Biochemist: The target is single-stranded DNA-binding protein from Actinomycetota.

Target sequence: MMNETTITHIGNLTADPELRVTPSGIAVANFTVAATPRTFDRATNQWRDGDALFLRCTLWRDAAEHAADSLTSGDRVIVTGRLRQRSFETREGEQRTVIELDVDEIGPSLKFATAKPVKATRTGDDEPD

Starting minibinder: REVEFEYNGRTYEIIDGEGEVFLENKNTGIVMELDFITVKEFDAYSKKELKDKVVKFIKKYAR

Folding the sequences together gives this model.
């Protein structure tokens, strides 16, 4: 909540979103958004390609289901969310740190495609008895 | 196993841990998860096959 770093990341899905349900019954989608940024080099007055970035994203609840229903490998998306850092141990016992994104919002990019949203009128439960 | 390669002036390493596969840019120290290579593929593929697969994705999204 406080001291979070919120970013916007734009790129392409490297695979279909992976949708699962946690033991507590909450939907979660995981996917990776890949981009090679282009930066303006003020010294040369030219655009240059930077390093490719593959950013693992986590999206929760209804939005996770909507993303899994809406998006596929290769789709260009705009995501906003909060940066998370985690550590993992390699098979050789070495520690590494990776940056991930807890997604707040996602949408298809219309830079190279059209899209027509379909309104989500239910979340799939039986609210009325 | 050590799967290190150079591409576009950078040194990369493919590593695995905790059931996942990662790419490290050795020049920056940035580690990124790869969701298109499984641990089984990492164990089974040659170093050249792994490099080619990663480079294909780097090039695919470089625009």
């Amino acid at each position: 909540m406080m001291n979070e770093t919120t970013i916007t990341h734009i790129g392409n899905l490297t695979a279909d979103p992976e949708l699962r349900v946690t033991p507590s019954g909450i939907a979660v989608a995981n996917f990776t958004v890949a981009a090679t940024p282009r930066t303006f080099d003020r010294a040369t007055n030219q655009w240059r390609d930077g390093d490719a970035l593959f950013l693992r994203c986590t999206l929760w609840r209804d939005a996770a289901e909507h993303a899994a229903d809406s998006l596929t490998s290769g789709d260009r998306v705009i995501v906003t969310g909060r940066l998370r850092q985690r550590s993992f141990e390699t098979r050789e016992g070495e520690q590494r740190t990776v940056i991930e994104l807890d997604v707040d919002e996602i949408g298809p990019s219309l830079k190279f495609a059209t899209a027509k949203p379909v309104k989500a009128t239910r979340t799939g439960d039986d609210e009325p008895d | 196993r050590e799967v290190e390669f150079e591409y576009n002036g950078r040194t990369y390493e493919i590593i695995d841990g905790e059931g996942e596969v990662f790419l490290e840019n050795k020049n920056t120290g940035i580690v990124m998860e790869l969701d298109f290579i499984t641990v089984k593929e990492f164990d089974a593929y040659s170093k050249k096959e792994l490099k080619d697969k990663v480079v294909k994705f780097i090039k695919k999204y470089a625009r």

Structural biologist: All structures and binding outcomes here are computed rather than measured.

Biochemist: Does changing binder Leu23 to Tyr disrupt association with the target?

Structural biologist: Yes, predicted association is weaker. Both side chains pack against target Phe54 from strand 3, so the contacts don't explain the loss. The starting design remains the parent, the design each new variant builds on.

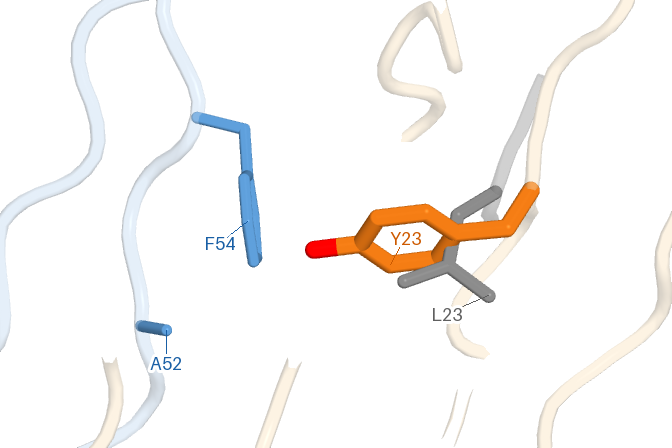
Leu23 to Tyr near target Ala52 and Phe54, with the old side chain gray, the new orange and target residues blue. Each close-up shows one of several predicted models, with close polar atoms joined by dashes; the text goes by what most predictions agree on, which may be fewer bonds.

Biochemist: Is a variant with Arg1 to Tyr, Asp43 to Gly and Ile58 to Val going to bind worse?

Structural biologist: Yes, far worse in the prediction, with no reliable placement. In the parent, Asp43 on helix 1 pairs with target Arg91, Ile58 on helix 2 meets target Ala52 and Phe54, and Arg1's backbone bonds to target Glu92. Lost charge, reduced packing or a glycine-destabilized helix could each contribute.

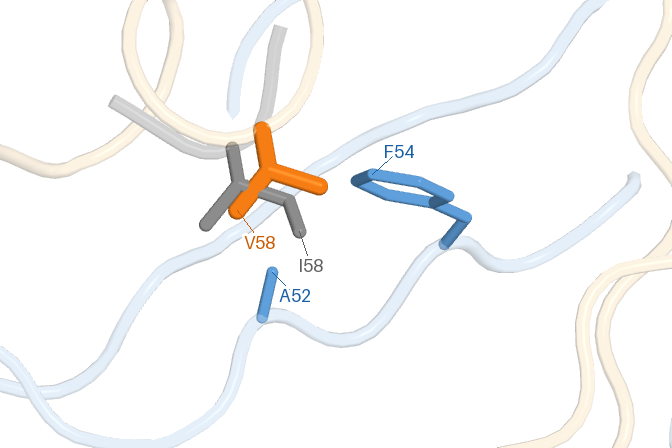
Ile58 to Val near target Ala52 and Phe54.

Biochemist: Do Val31 to Trp and Met32 to Trp strengthen or weaken the complex?

Structural biologist: They greatly weaken the modelled complex, leaving its arrangement uncertain. On the parent's strand 4, Val31 touches target Phe88 and Val98, and Met32 touches target Leu53 and Phe54. Two indole rings may be too bulky there.

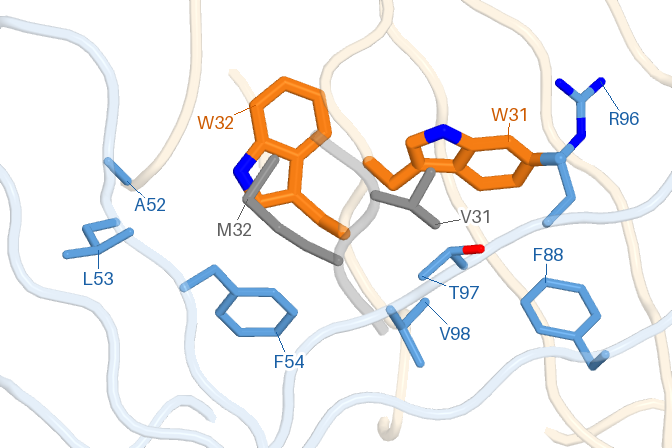
Val31 to Trp and Met32 to Trp near target Leu53, Phe54, Phe88 and Val98.

Biochemist: With Arg10 to Gln, Glu20 to Tyr and Leu23 to Tyr, is the binder tighter or looser than the parent?

Structural biologist: Much looser, by prediction, and it cannot be placed confidently. Binder Arg10 and Glu20 lose the charges that pair with target Asp51 and Arg86, respectively, and Tyr23 is already unfavorable alone.

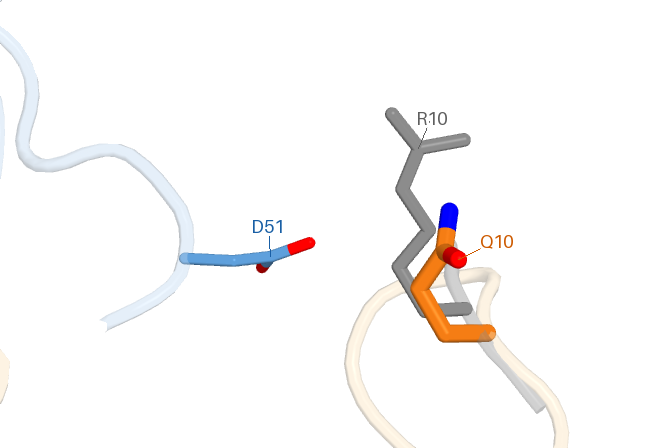
Arg10 to Gln near target Asp51.

Biochemist: Would Gly17 to Tyr with Leu34 to Tyr make binding worse or better?

Structural biologist: Far worse in the model, with no dependable pose. Binder Gly17 grazes the target from Phe88 to Arg91, where a ring may not fit. Binder Leu34 rests on target Phe54, though, so either substitution could be responsible.

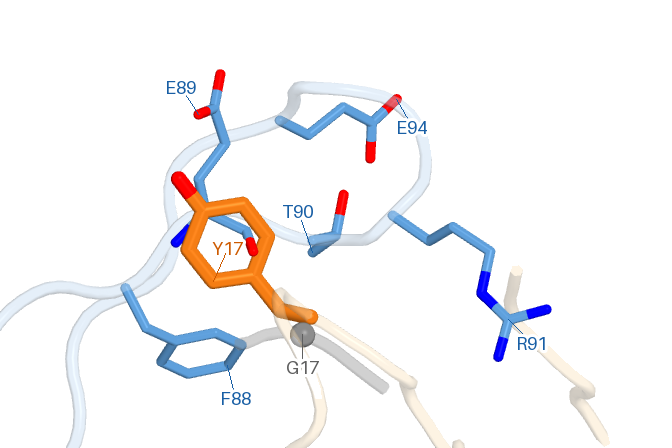
Gly17 to Tyr, laid onto the parent's pose, near target Phe88, Glu89, Thr90 and Arg91.

Biochemist: Do Asp16 to Tyr, Glu18 to Phe and Asp35 to Asn weaken or strengthen association?

Structural biologist: They sharply weaken predicted association, and no convincing complex emerges. In the parent, Asp16 forms a salt bridge with target Arg91, Glu18 bonds to target Glu89's backbone, and Asp35 bonds to target Thr14 and Thr32. Removing these carboxylates together probably costs too much polar anchoring.

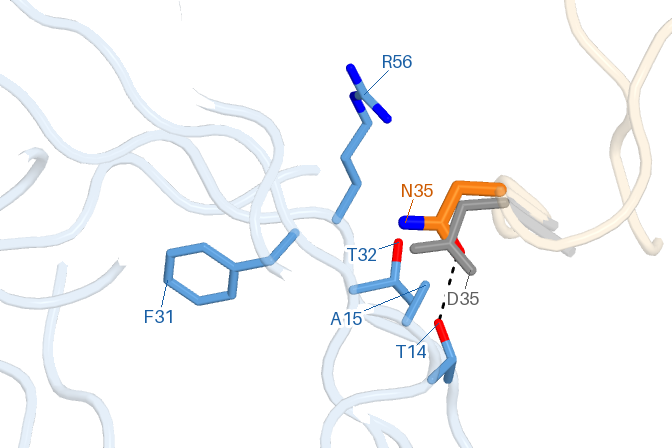
Asp35 to Asn near target Thr14, Thr32 and Arg56.

Biochemist: Does Glu18 to Leu alone disrupt association?

Structural biologist: Yes, computed association suffers. This binder loop residue trades target Phe88 for Thr90 and Arg91, and loses its hydrogen bond to target Glu89's backbone. Leucine's side chain cannot accept that bond, a likely reason.

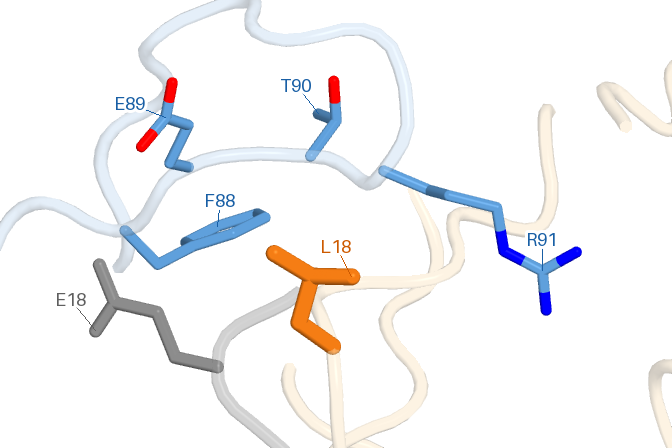
Glu18 to Leu near target Phe88, Glu89, Thr90 and Arg91.

Biochemist: Is the Phe22 to Tyr variant going to bind worse?

Structural biologist: No, it is predicted to bind better, and becomes the parent. The ring on strand 3 keeps target Phe88 and Val98 while adding packing and a hydrogen bond with target Arg86. Binder Glu20 loses its salt bridge to that arginine, but a hydroxyl seems to suit this polar edge of a hydrophobic patch.

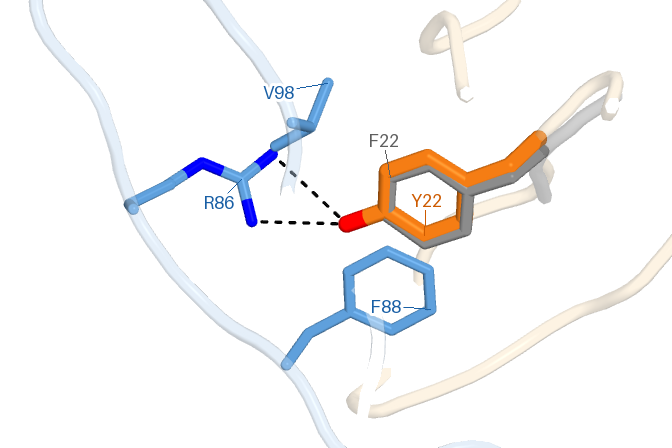
Phe22 to Tyr near target Arg86, Phe88 and Val98.

Biochemist: Do Arg1 to Asn and Val31 to Ser strengthen or weaken the complex?

Structural biologist: Neither, in the prediction, so the parent stays. Binder position 1 gives up only a marginal contact with target Glu92. Ser31 keeps target Phe88 and exchanges packing against target Arg96 for a backbone hydrogen bond with Thr97, perhaps an even trade.

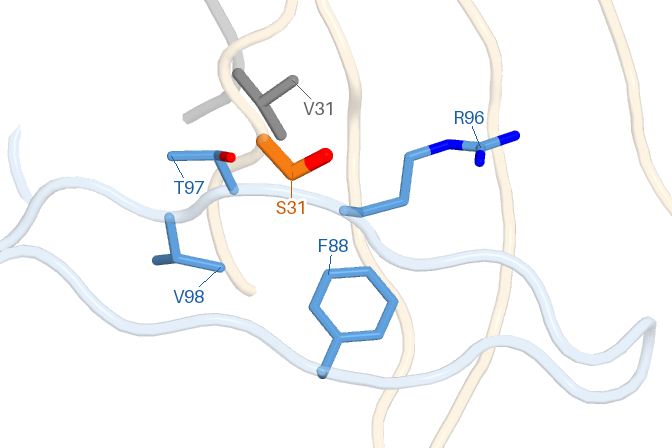
Val31 to Ser near target Phe88, Arg96, Thr97 and Val98.

Biochemist: Is the variant with Ala62 to Leu and Arg63 to Phe tighter or looser than the parent?

Structural biologist: Tighter, as modelled, and both substitutions carry forward. In the binder's tail, position 62 moves from target Thr36 to Phe112, a plausible partner for leucine. Position 63, previously hardly engaged, bonds through its backbone to target Asn12. Binder Asn8 and Arg10 also gain hydrogen bonds, so the source of the benefit is unclear.

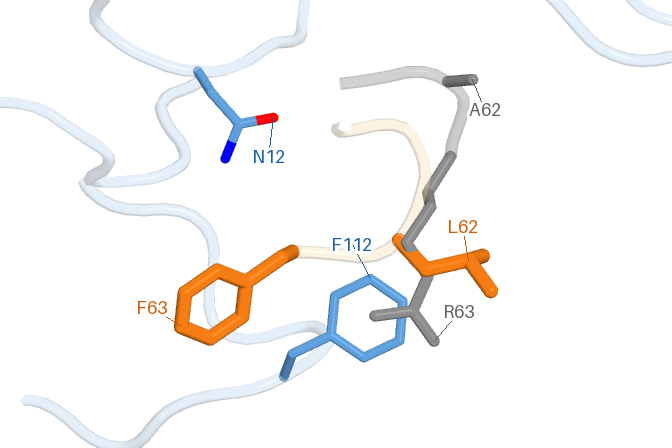
Ala62 to Leu and Arg63 to Phe near target Asn12 and Phe112, with the old binder laid onto the new pose.

Biochemist: Would Asp43 to Asn, Phe57 to Asn and Ile58 to Met make binding worse or better?

Structural biologist: Far better, by prediction, making this the parent. Binder position 43 swaps its salt bridge with target Arg91 for a hydrogen bond. On helix 2, Asn57 retains target Thr14 and Phe54, and Met58 retains target Thr36, Ala52 and Phe54. Binder Ile15 regains target Phe88, and binder Lys60 bonds to target Ser73. The helix may seat better, but these modest changes don't explain so large a gain or single out one substitution.

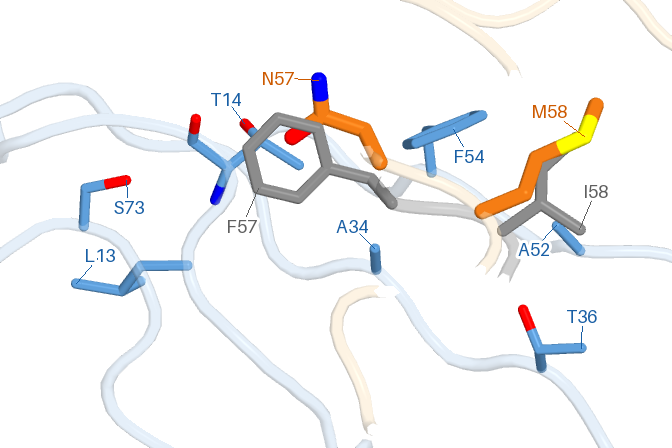
Phe57 to Asn and Ile58 to Met near target Thr14, Thr36, Ala52 and Phe54.

Biochemist: Does Leu34 to Phe weaken or strengthen association?

Structural biologist: Neither, in the model. Both hydrophobic side chains reach target Phe54 from this binder loop, and the ring finds no extra partner. The parent keeps leucine.

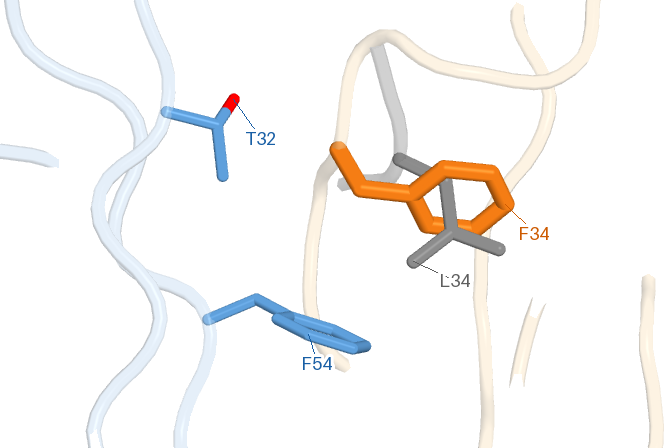
Leu34 to Phe near target Thr32 and Phe54.

Biochemist: Do Asp16 to Glu and Tyr22 to Trp disrupt association?

Structural biologist: Yes, predicted association declines. Binder Glu16 keeps the backbone bond and salt bridge with target Arg91 but loses the packing. Trp22 holds target Phe88 and Val98 but lets go of Arg86, as does binder Glu33. Poorer engagement of both arginines may be the cause.

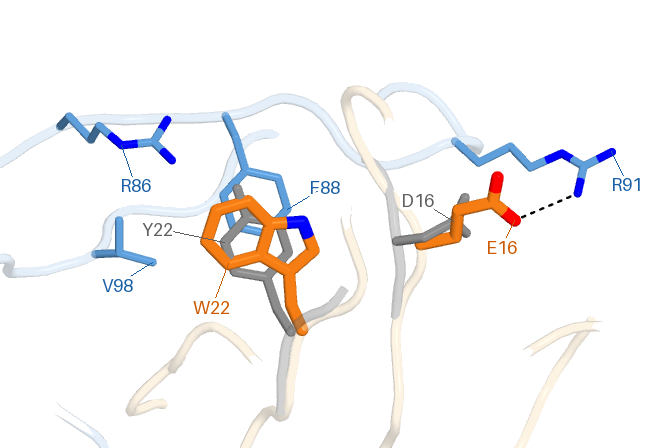
Asp16 to Glu and Tyr22 to Trp near target Arg86, Phe88, Arg91 and Val98.

Biochemist: Is a variant with Tyr22 to Phe, Met32 to Gln and Asn57 to Met going to bind worse?

Structural biologist: Yes, it is expected to bind far worse. Binder Phe22 loses target Arg86, undoing an earlier gain. Gln32 adds hydrogen bonds to the backbone of target Ala52 and Phe54, but puts an amide against hydrophobic side chains, possibly at a cost. Met57 keeps the same partners, while binder Arg10 loses its salt bridge with target Asp51.

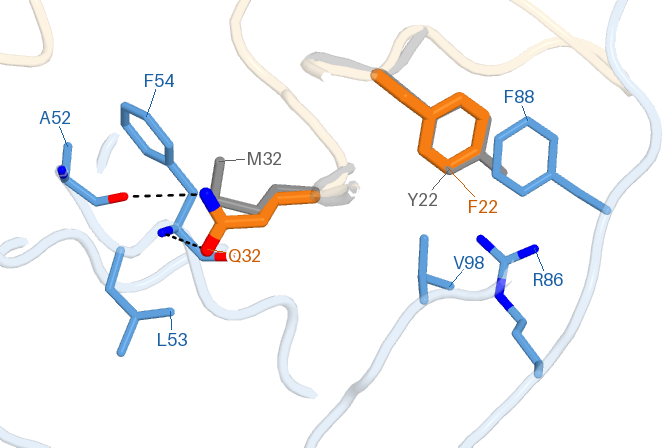
Tyr22 to Phe and Met32 to Gln near target Ala52, Leu53, Phe54, Arg86 and Phe88.

Biochemist: Do Ile15 to Val and Asn25 to Phe strengthen or weaken the complex?

Structural biologist: They weaken the predicted complex severely, and the binder shifts. On strand 2, position 15 leaves target Phe88 for Thr90. Position 25, formerly just brushing target Asp51, now meets target Phe54, which binder Leu23 loses. The new ring may compete for an already occupied surface.

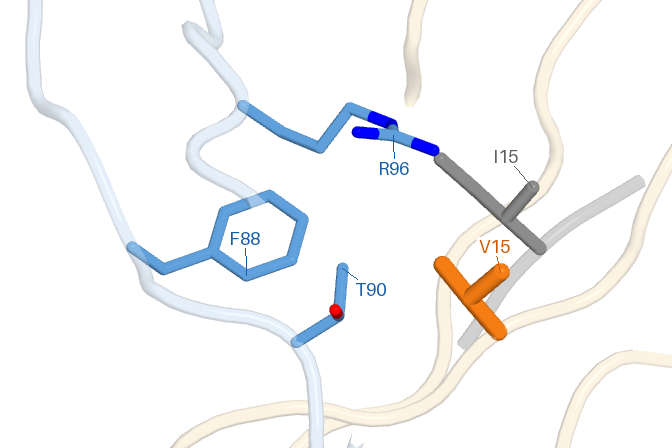
Ile15 to Val near target Phe88, Thr90 and Arg96.

Biochemist: With Glu20 to Ala and Asn25 to Glu, is the binder tighter or looser than the parent?

Structural biologist: Much looser, as computed. Neither strand 3 position grips the target before or after, so direct contacts explain little. Binder Glu25 might repel target Asp51, and binder Tyr22 and Val31 both lose target Val98.

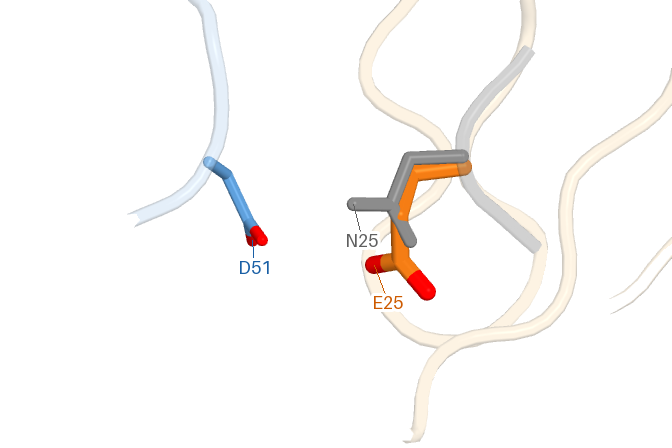
Asn25 to Glu near target Asp51.

Biochemist: Would Phe36 to Trp make binding worse or better?

Structural biologist: Neither, by prediction, so the parent stays. The larger ring in this loop keeps target Thr14 and Phe54 and adds Thr32. Neighboring binder Asp35 loses hydrogen bonds to those threonines, which may cancel the gain.

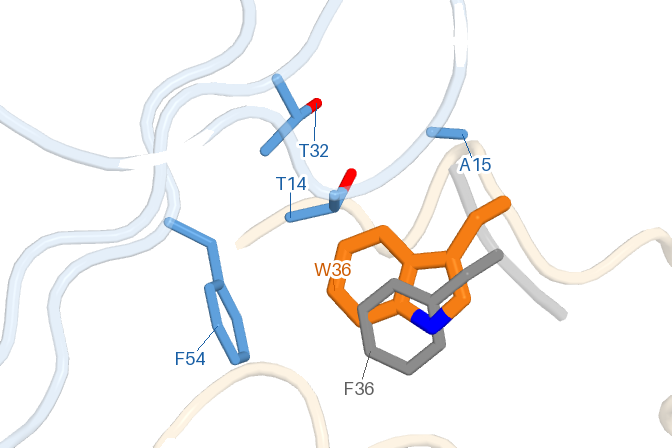
Phe36 to Trp near target Thr14, Thr32 and Phe54.

Biochemist: Which design is best overall?

Structural biologist: The one carrying Phe22 to Tyr, Asp43 to Asn, Phe57 to Asn, Ile58 to Met, Ala62 to Leu and Arg63 to Phe. It is predicted to bind far better than the start, with a confidently modelled interface.

Final sequence: REVEFEYNGRTYEIIDGEGEVYLENKNTGIVMELDFITVKEFNAYSKKELKDKVVKNMKKYLF

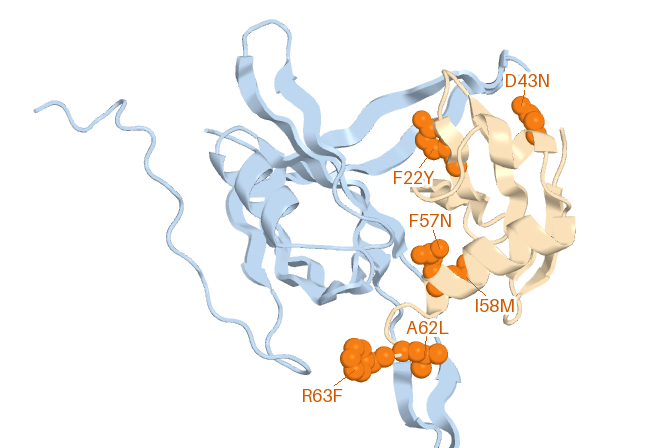
The final complex, with the target pale blue, the binder pale orange and side chains that differ from the start as orange spheres.

Biochemist: What does this target want from a binder?

Structural biologist: The predictions favor covering two hydrophobic patches while satisfying their polar edges. Target Phe54 takes nonpolar side chains at binder positions 23, 32, 34, 36 and 58, with larger rings tolerated at 34 and 36. Target Phe88 takes binder Ile15, Tyr22 and a small residue at 31. Tyr22, which also bonds to target Arg86, is the only improvement isolated by a single substitution.

Around these patches, the models favor binder carboxylates: Asp16, Glu24 and Glu33 facing target arginines, and Glu18 and Asp35 accepting hydrogen bonds. Binder Arg10 complements target Asp51. Binder Asn43, Asn57 and Met58 are favored as a set, as are Leu62 and Phe63, although that pair has no steady contacts in the final complex.

The predictions argue against tyrosine at binder position 23 and leucine at 18. On the less specific evidence of combined substitutions, they also disfavor paired tryptophans at 31 and 32, phenylalanine or glutamate at 25, and removing several polar anchors at once.